Interviewer: The site on Streptococcus SecB, a protein-export chaperone, sets greasy helical side chains beside a strand and a polar loop. How does a minibinder cover nonpolar surface while satisfying the polar groups around it?

The target is: MNKPVINLKRYEVDSLLVSRNLTNDDHESETFNLDAKVGHTDDYTHGAVKLSVSLVDKDAMKKISVTVIGYFEINIDENIIDTLYVNGTAILYPYLRSIVSIVSAIDSSEAMLLPTINVLELLDKSQHFEEE

The starting binder is: HERRLLMRVIFANGEELELYEGDEEGIKKFVELIMKYGLKQLYPSPDMTAEELIEFLQQLLEALQAAQEEEEEEEEEEQ

Computed backbone of the complex, before any changes:
Amino acid sequence: MNKPVINLKRYEVDSLLVSRNLTNDDHESETFNLDAKVGHTDDYTHGAVKLSVSLVDKDAMKKISVTVIGYFEINIDENIIDTLYVNGTAILYPYLRSIVSIVSAIDSSEAMLLPTINVLELLDKSQHFEEE
Amino acid sequence: HERRLLMRVIFANGEELELYEGDEEGIKKFVELIMKYGLKQLYPSPDMTAEELIEFLQQLLEALQAAQEEEEEEEEEEQ
Repeated sequence: MNKPVINLKRYEVDSLLVSRNLTNDDHESETFNLDAKVGHTDDYTHGAVKLSVSLVDKDAMKKISVTVIGYFEINIDENIIDTLYVNGTAILYPYLRSIVSIVSAIDSSEAMLLPTINVLELLDKSQHFEEE
Repeated sequence: HERRLLMRVIFANGEELELYEGDEEGIKKFVELIMKYGLKQLYPSPDMTAEELIEFLQQLLEALQAAQEEEEEEEEEEQ
């Protein structure tokens, strides 16, 4: 039986915040921001991905921020950090999309939707990793 | 058997509400406070899975939508 390269064991919502008045920094920042941080155990058998998104609607003067932490079993010996970034983000992102959609709809008459992403492009833009 | 705490909610006016599993009165209070003040922050309990959280958030949204439909129907009847 083939194992996945990483396998999500559990995850939790680390934070979820709705802001109603944008700061000057919010007006100057990107409307969508995605950040991923990865860590793993010393023996590389388990990993964690902390995935954060923020979405700003400048017309409605709203910002929603969500951070989740996914805990993974690692079933590979090579490219572990890149795999946690790429596959971990792809596994967690649909949950972030659902949370943002529902929470934004609760707070207003229209849902805010996270965009469709290309995880490889986001890795290229990030350019750095944090190991724990 | 005790009810499981699912989340704590902070509304835009600073009021706080604890929502428990199976707590229909809590959901009604949530809808009232959302419609009156709006949402500021949610603190899901640490033992909730994200699937459980998404399902409960969907339940809250459905309750809010039902209350909003009730208000719209009442306004139409006044015409």

Designer: It lays its second helix against the target's helix, around I99 to I106, and pairs a strand with the target's near V18. All structures and outcomes here are computed, and none is confirmed by measurement.

Interviewer: The first step is L39A. This binder loop leucine touches the target's V18 and D107, and its backbone hydrogen-bonds to R20 and D107. Does predicted affinity stay intact?

Designer: No, it drops, and no reliable pose emerges. Alanine is probably too short to fill the space between the target's strand and helix end. Leucine stays.

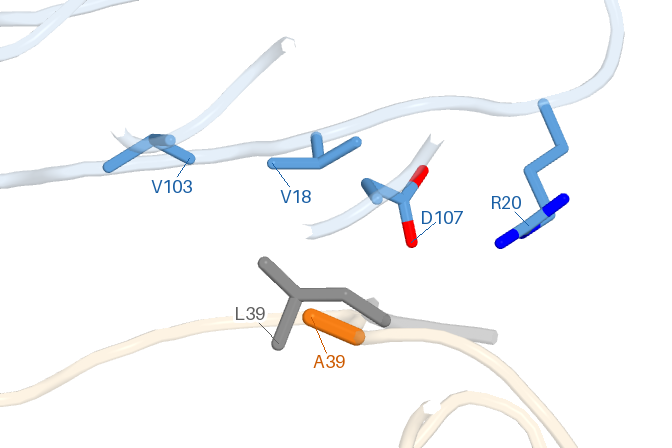
L39A near V18 and D107, with the old side chain gray, the new one orange and target residues blue. These views use one predicted model apiece and draw its polar contacts as dashes; a bond that most other predictions lack is treated as absent in the text.

Interviewer: Verdict on L39F/L42F? The binder's strand residue L42 rests against the target's L16.

Designer: Detrimental in the prediction, so both revert. F39 reaches V103 and I106 but loses its backbone hydrogen bonds, while F42 gains one to L16. The rings may fit awkwardly, though neither is tested alone.

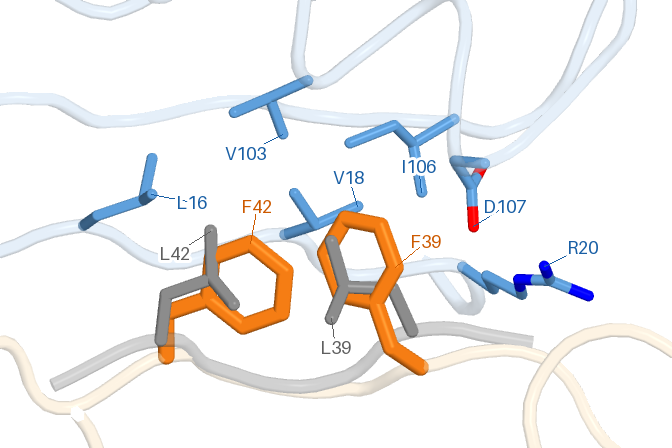
L39F/L42F among the target's L16, V18, V103, I106 and D107.

Interviewer: L64A/Q68R changes the binder's second helix, where L64 touches the target's I106 and Q68 has no lasting contact. Is it predicted to strengthen or weaken binding?

Designer: To strengthen it, making this the best design so far. A64 only grazes I106, while R68 hydrogen-bonds to the backbone of A105, I106 and S108. Arginine plausibly suits the exposed carbonyls where the target's helix ends, but the pair shares the credit.

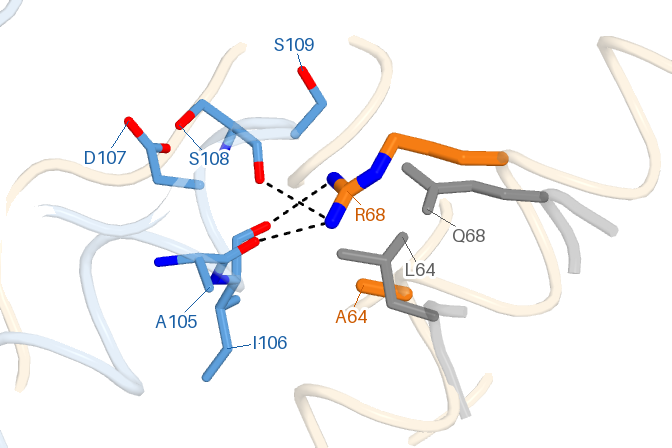
L64A/Q68R beside the target's A105, I106 and S108.

Interviewer: Identify the impact of L39K/L53D. L39 meets the target's V18 and D107; L53, in the second helix, meets V13.

Designer: Predicted binding strength falls sharply, with no dependable pose, and both are discarded. Either charge could be costly to bury against a valine.

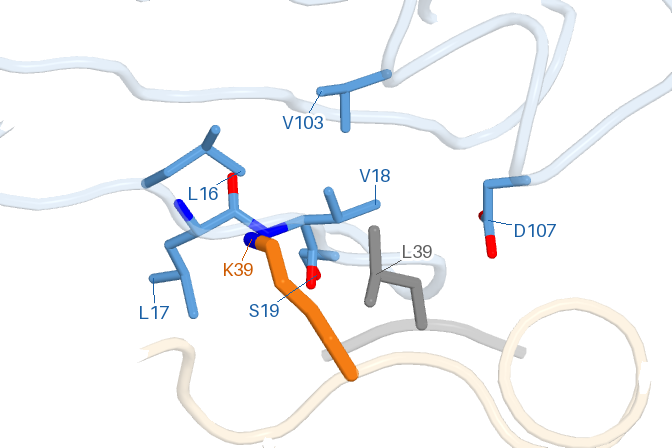
L39K, overlaid on the earlier pose, near the target's V18 and D107.

Interviewer: In the same binder helix, I54 touches the target's S98, and L61 touches I102, A105 and I106. Does I54V/L61G preserve modelled affinity?

Designer: No, it drops, so neither is kept. V54 meets I99, G61 scarcely reaches I106, and the binder's L57 loses I102. Glycine probably leaves a gap and loosens the helix, though valine may contribute.

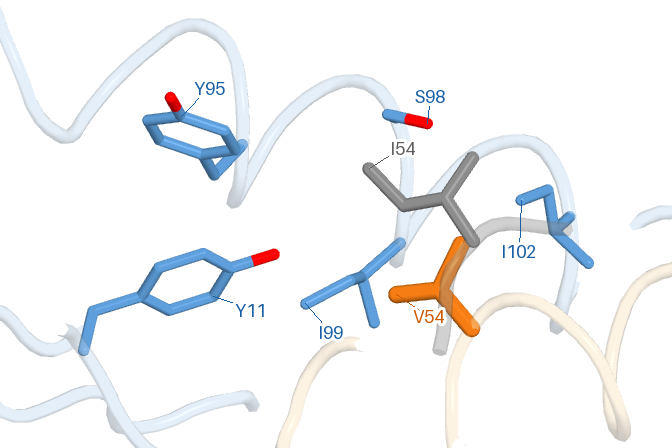
I54V beside the target's S98, I99 and I102.

Interviewer: Verdict on F30L/L57E? F30, in the binder's first helix, leans on the target's I106, and L57 on I102 and V103.

Designer: Strongly detrimental as computed, with no trustworthy pose, so both revert. A carboxylate against that greasy surface is the likelier culprit, but the two effects are entangled.

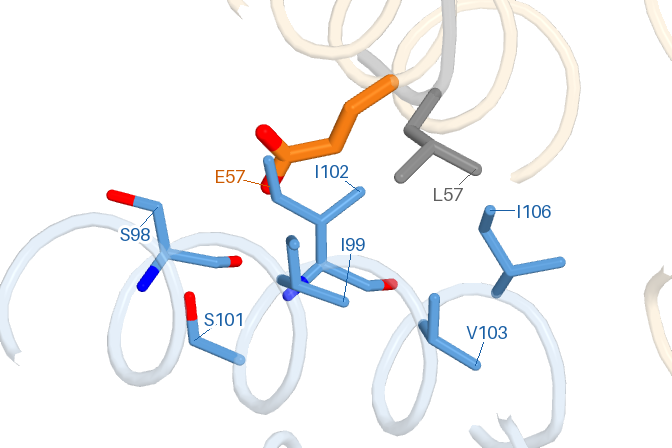
L57E, overlaid on the earlier pose, near the target's I102 and V103.

Interviewer: The binder's strand residue Q41 lies against the target's L17. Is Q41N predicted to strengthen or weaken binding?

Designer: Neither; it stays about the same, and glutamine remains. The shorter amide still reaches L17, which may explain the tolerance, and the binder's L57 picks up I106.

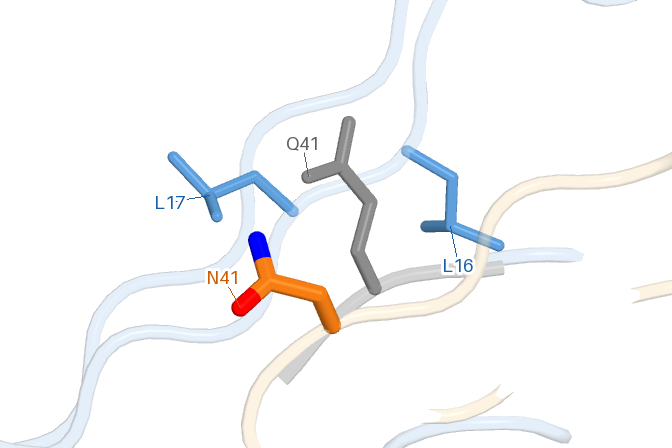
Q41N beside the target's L16 and L17.

Interviewer: Identify the impact of L57K/R68K. L57 covers the target's I102 and V103, while R68 bonds to backbone at the helix end.

Designer: Predicted binding strength decreases greatly, leaving no credible pose, and both are dropped. Position 57 seems to suit a positive charge no better than a negative one, though lysine at 68 also offers fewer hydrogen-bond donors.

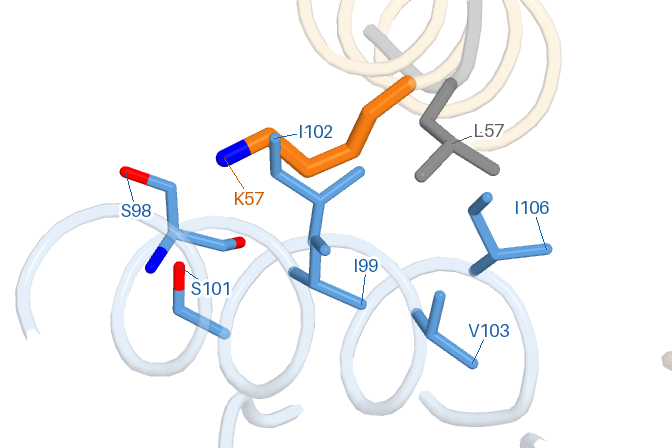
L57K, overlaid on the earlier pose, near the target's I102 and V103.

Interviewer: A50, early in the binder's second helix, touches the target's Y11 and Y95. Does A50M leave predicted affinity intact?

Designer: It actually increases greatly, giving the best design so far. M50 touches both tyrosines, and the binder's M48 and T49 gain backbone hydrogen bonds to Y11. The long, flexible side chain probably fills space between the rings and settles the preceding loop.

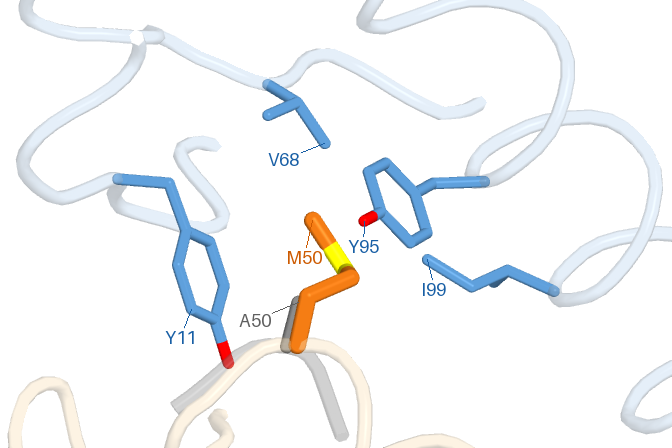
A50M beside the target's Y11 and Y95.

Interviewer: Verdict on I34V/L53K? I34, in the binder's first helix, meets the target's I106, and L53 now meets Y11.

Designer: Detrimental by prediction, so neither stays. V34 retains I106 and K53 shifts to V13, but the M48 and T49 bonds to Y11 vanish, as does L39's to R20. A charge at 53 may unsettle the nearby loop.

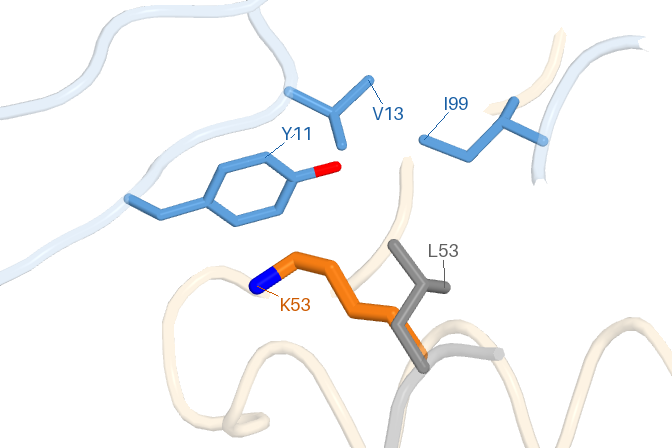
L53K near the target's Y11, V13 and I99.

Interviewer: L39F/M48E alters two binder loops, with L39 against the target's V18 and D107, and M48 backbone-bonded to Y11. Stronger or weaker predicted binding?

Designer: Weaker, so both revert. E48 keeps its bond, while F39 touches L16, V18 and V103 and loses the R20 bond. Both F39 variants fare worse, suggesting a poor fit, though each carries another substitution.

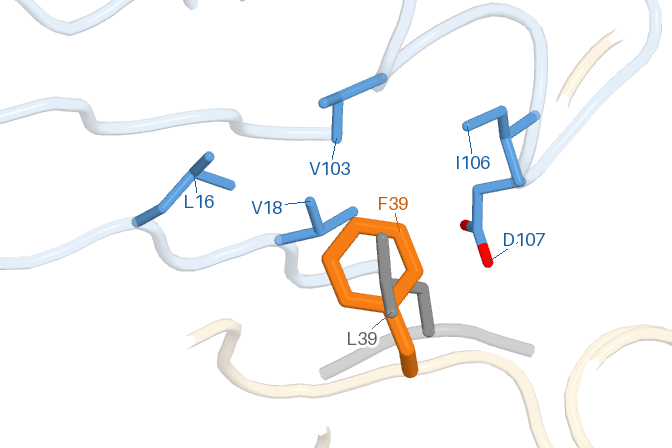
L39F among the target's L16, V18, V103 and D107.

Interviewer: Identify the impact of L57Q. The binder's leucine now spans the target's I99, I102 and V103.

Designer: Computed binding strength decreases steeply, and no pose is convincing. Leucine stays. Even an uncharged amide is enough, which suggests this position needs a nonpolar side chain.

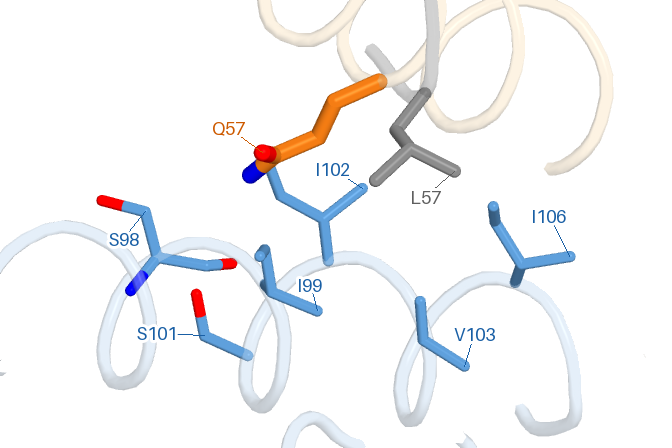
L57Q, overlaid on the earlier pose, near the target's I99, I102 and V103.

Interviewer: E77, near the binder's C-terminus, has no persistent target contact. Does E77A preserve predicted affinity?

Designer: Yes, it is essentially intact, presumably because alanine is also away from the interface. The substitution isn't adopted.

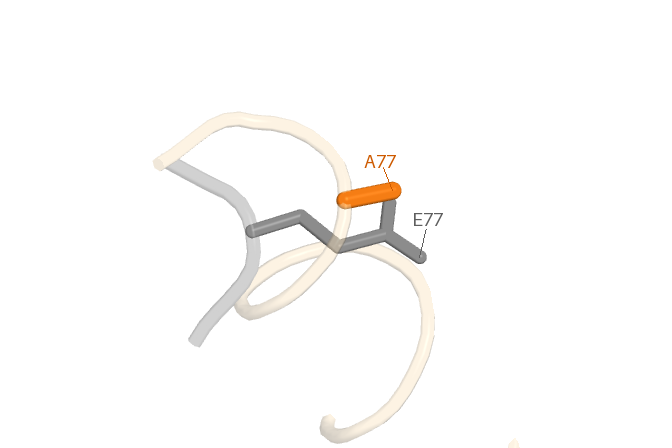
E77A, with no target residue close enough to draw.

Interviewer: Verdict on F30E/L53E? The binder's F30 touches the target's I106, and L53 touches Y11.

Designer: Heavily detrimental in the model, so both revert. E30 lets go of I106. E53 hydrogen-bonds to Y11, yet the backbone bonds from M48 and T49 to Y11 and from L39 to R20 disappear. One new polar contact apparently cannot repay those losses.

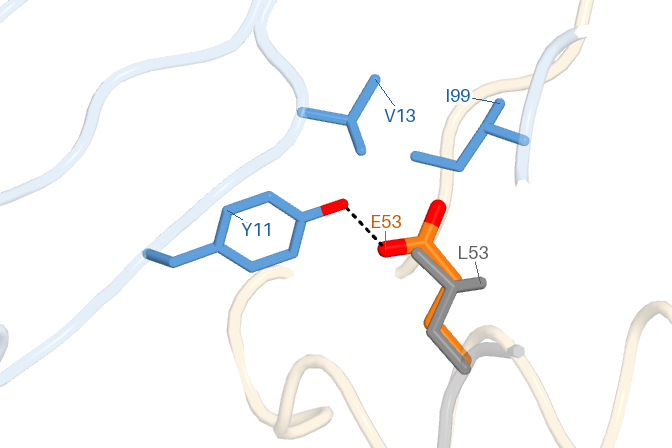
L53E near the target's Y11, V13 and I99.

Interviewer: For I34A/Q65E, I34 touches the target's I106, and Q65, in the binder's second helix, has no regular contact. Is binding predicted to strengthen or weaken?

Designer: To strengthen, and this becomes the best design so far. A34 only brushes I106 and D107, and E65 stays clear. The binder's L39 and A64 gain contact with I106, while L39 loses its R20 bond and R68 its side-chain contact with S108. Less bulk might let neighbours settle, but the contacts don't clearly explain the gain.

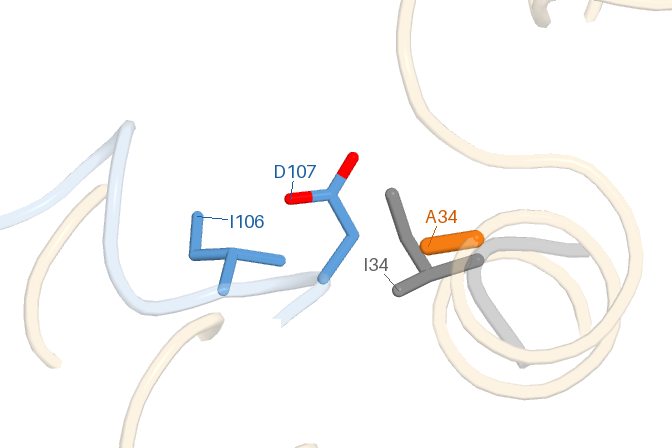
I34A beside the target's I106 and D107.

Interviewer: Identify the impact of L53P. That binder leucine now only skims the target's Y11, V13 and I99.

Designer: Predicted binding strength is about unchanged, and leucine remains. P53 touches Y11; the preceding loop trades its backbone bonds to Y11 for a T49 side-chain bond to Y11 and a P46 bond to R10. Proline is uncharged and near the helix start, which may explain the tolerance.

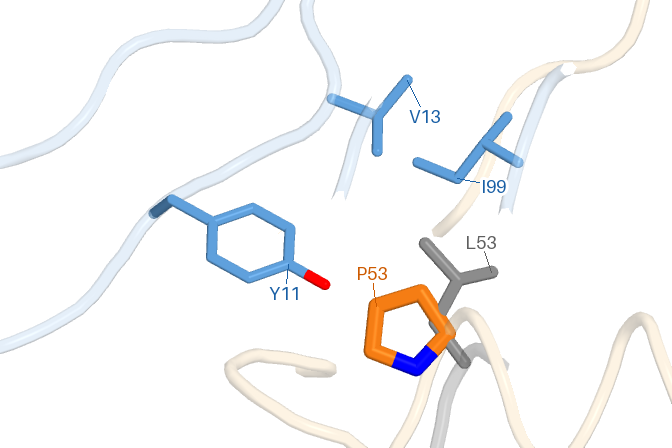
L53P near the target's Y11, V13 and I99.

Interviewer: The binder's A34 lightly touches the target's I106 and D107. Does A34N leave modelled affinity intact?

Designer: Yes, roughly, so alanine stays. N34 hydrogen-bonds to the I106 backbone while the binder's A64 loses contact with I106, perhaps an even trade.

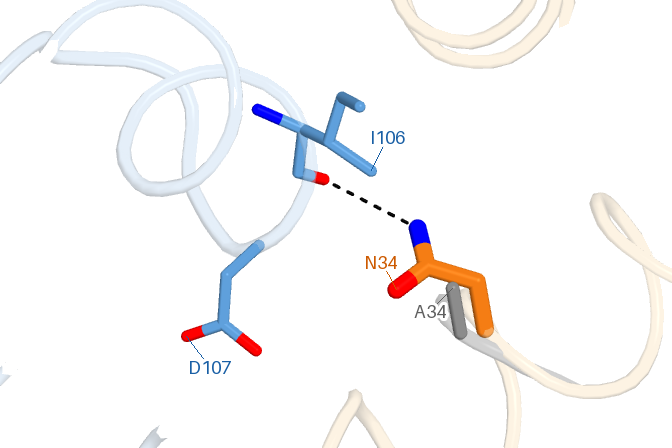
A34N beside the target's I106 and D107.

Interviewer: Verdict on A64V, where the binder's alanine meets the target's I106?

Designer: Neutral as predicted, and not carried forward. Valine makes only glancing contact with I106, so its extra bulk seems to add nothing.

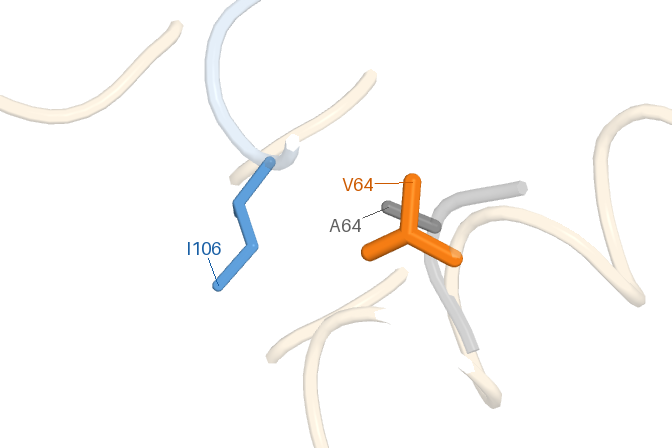
A64V beside the target's I106.

Interviewer: The binder's loop residue T49 bonds through its backbone to the target's Y11. Is T49S predicted to strengthen or weaken binding?

Designer: Neither, and threonine stays. Serine keeps the bond, which presumably needs no methyl group.

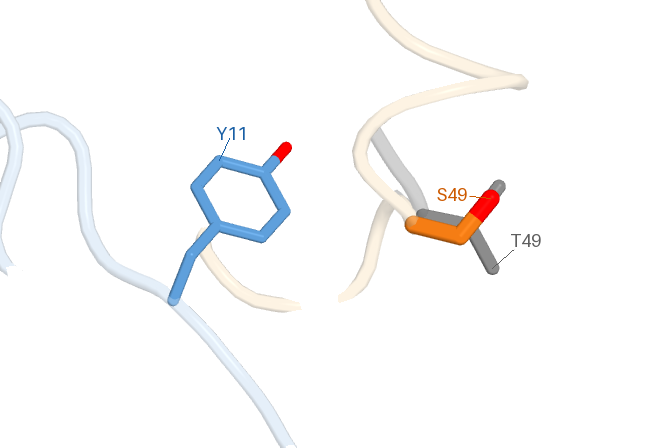
T49S beside the target's Y11.

Interviewer: Which design comes out best overall?

Designer: The one carrying I34A/A50M/L64A/Q65E/Q68R. It has a confidently modelled interface and is predicted to bind far better than the start.

Its sequence is: HERRLLMRVIFANGEELELYEGDEEGIKKFVELAMKYGLKQLYPSPDMTMEELIEFLQQLLEAAEAAREEEEEEEEEEQ

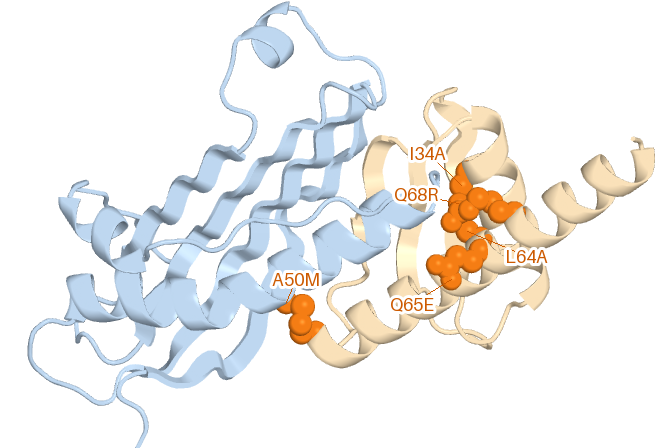
The final complex, target pale blue and binder pale orange, with side chains that differ from the start as orange spheres.

Interviewer: What does this target want from a binder?

Designer: The predictions favor a nonpolar core: methionine at binder position 50 against the target's Y11 and Y95, leucine at 57 over I99, I102 and V103, and leucine at 39 against V18. They also support keeping F30 and L61 around the target's I106, though that evidence comes from paired substitutions.

Around this core, the favored design pairs binder residues K40 and L42 with the target's strand, bonds the backbone of M48 and T49 to Y11, and extends R68 to the helix end. Small side chains suffice at 34 and 64. The predictions argue against polar or charged residues at 57 and against shrinking 39, and less directly against charges at 30, 39 or 53, phenylalanine at 39 and glycine at 61.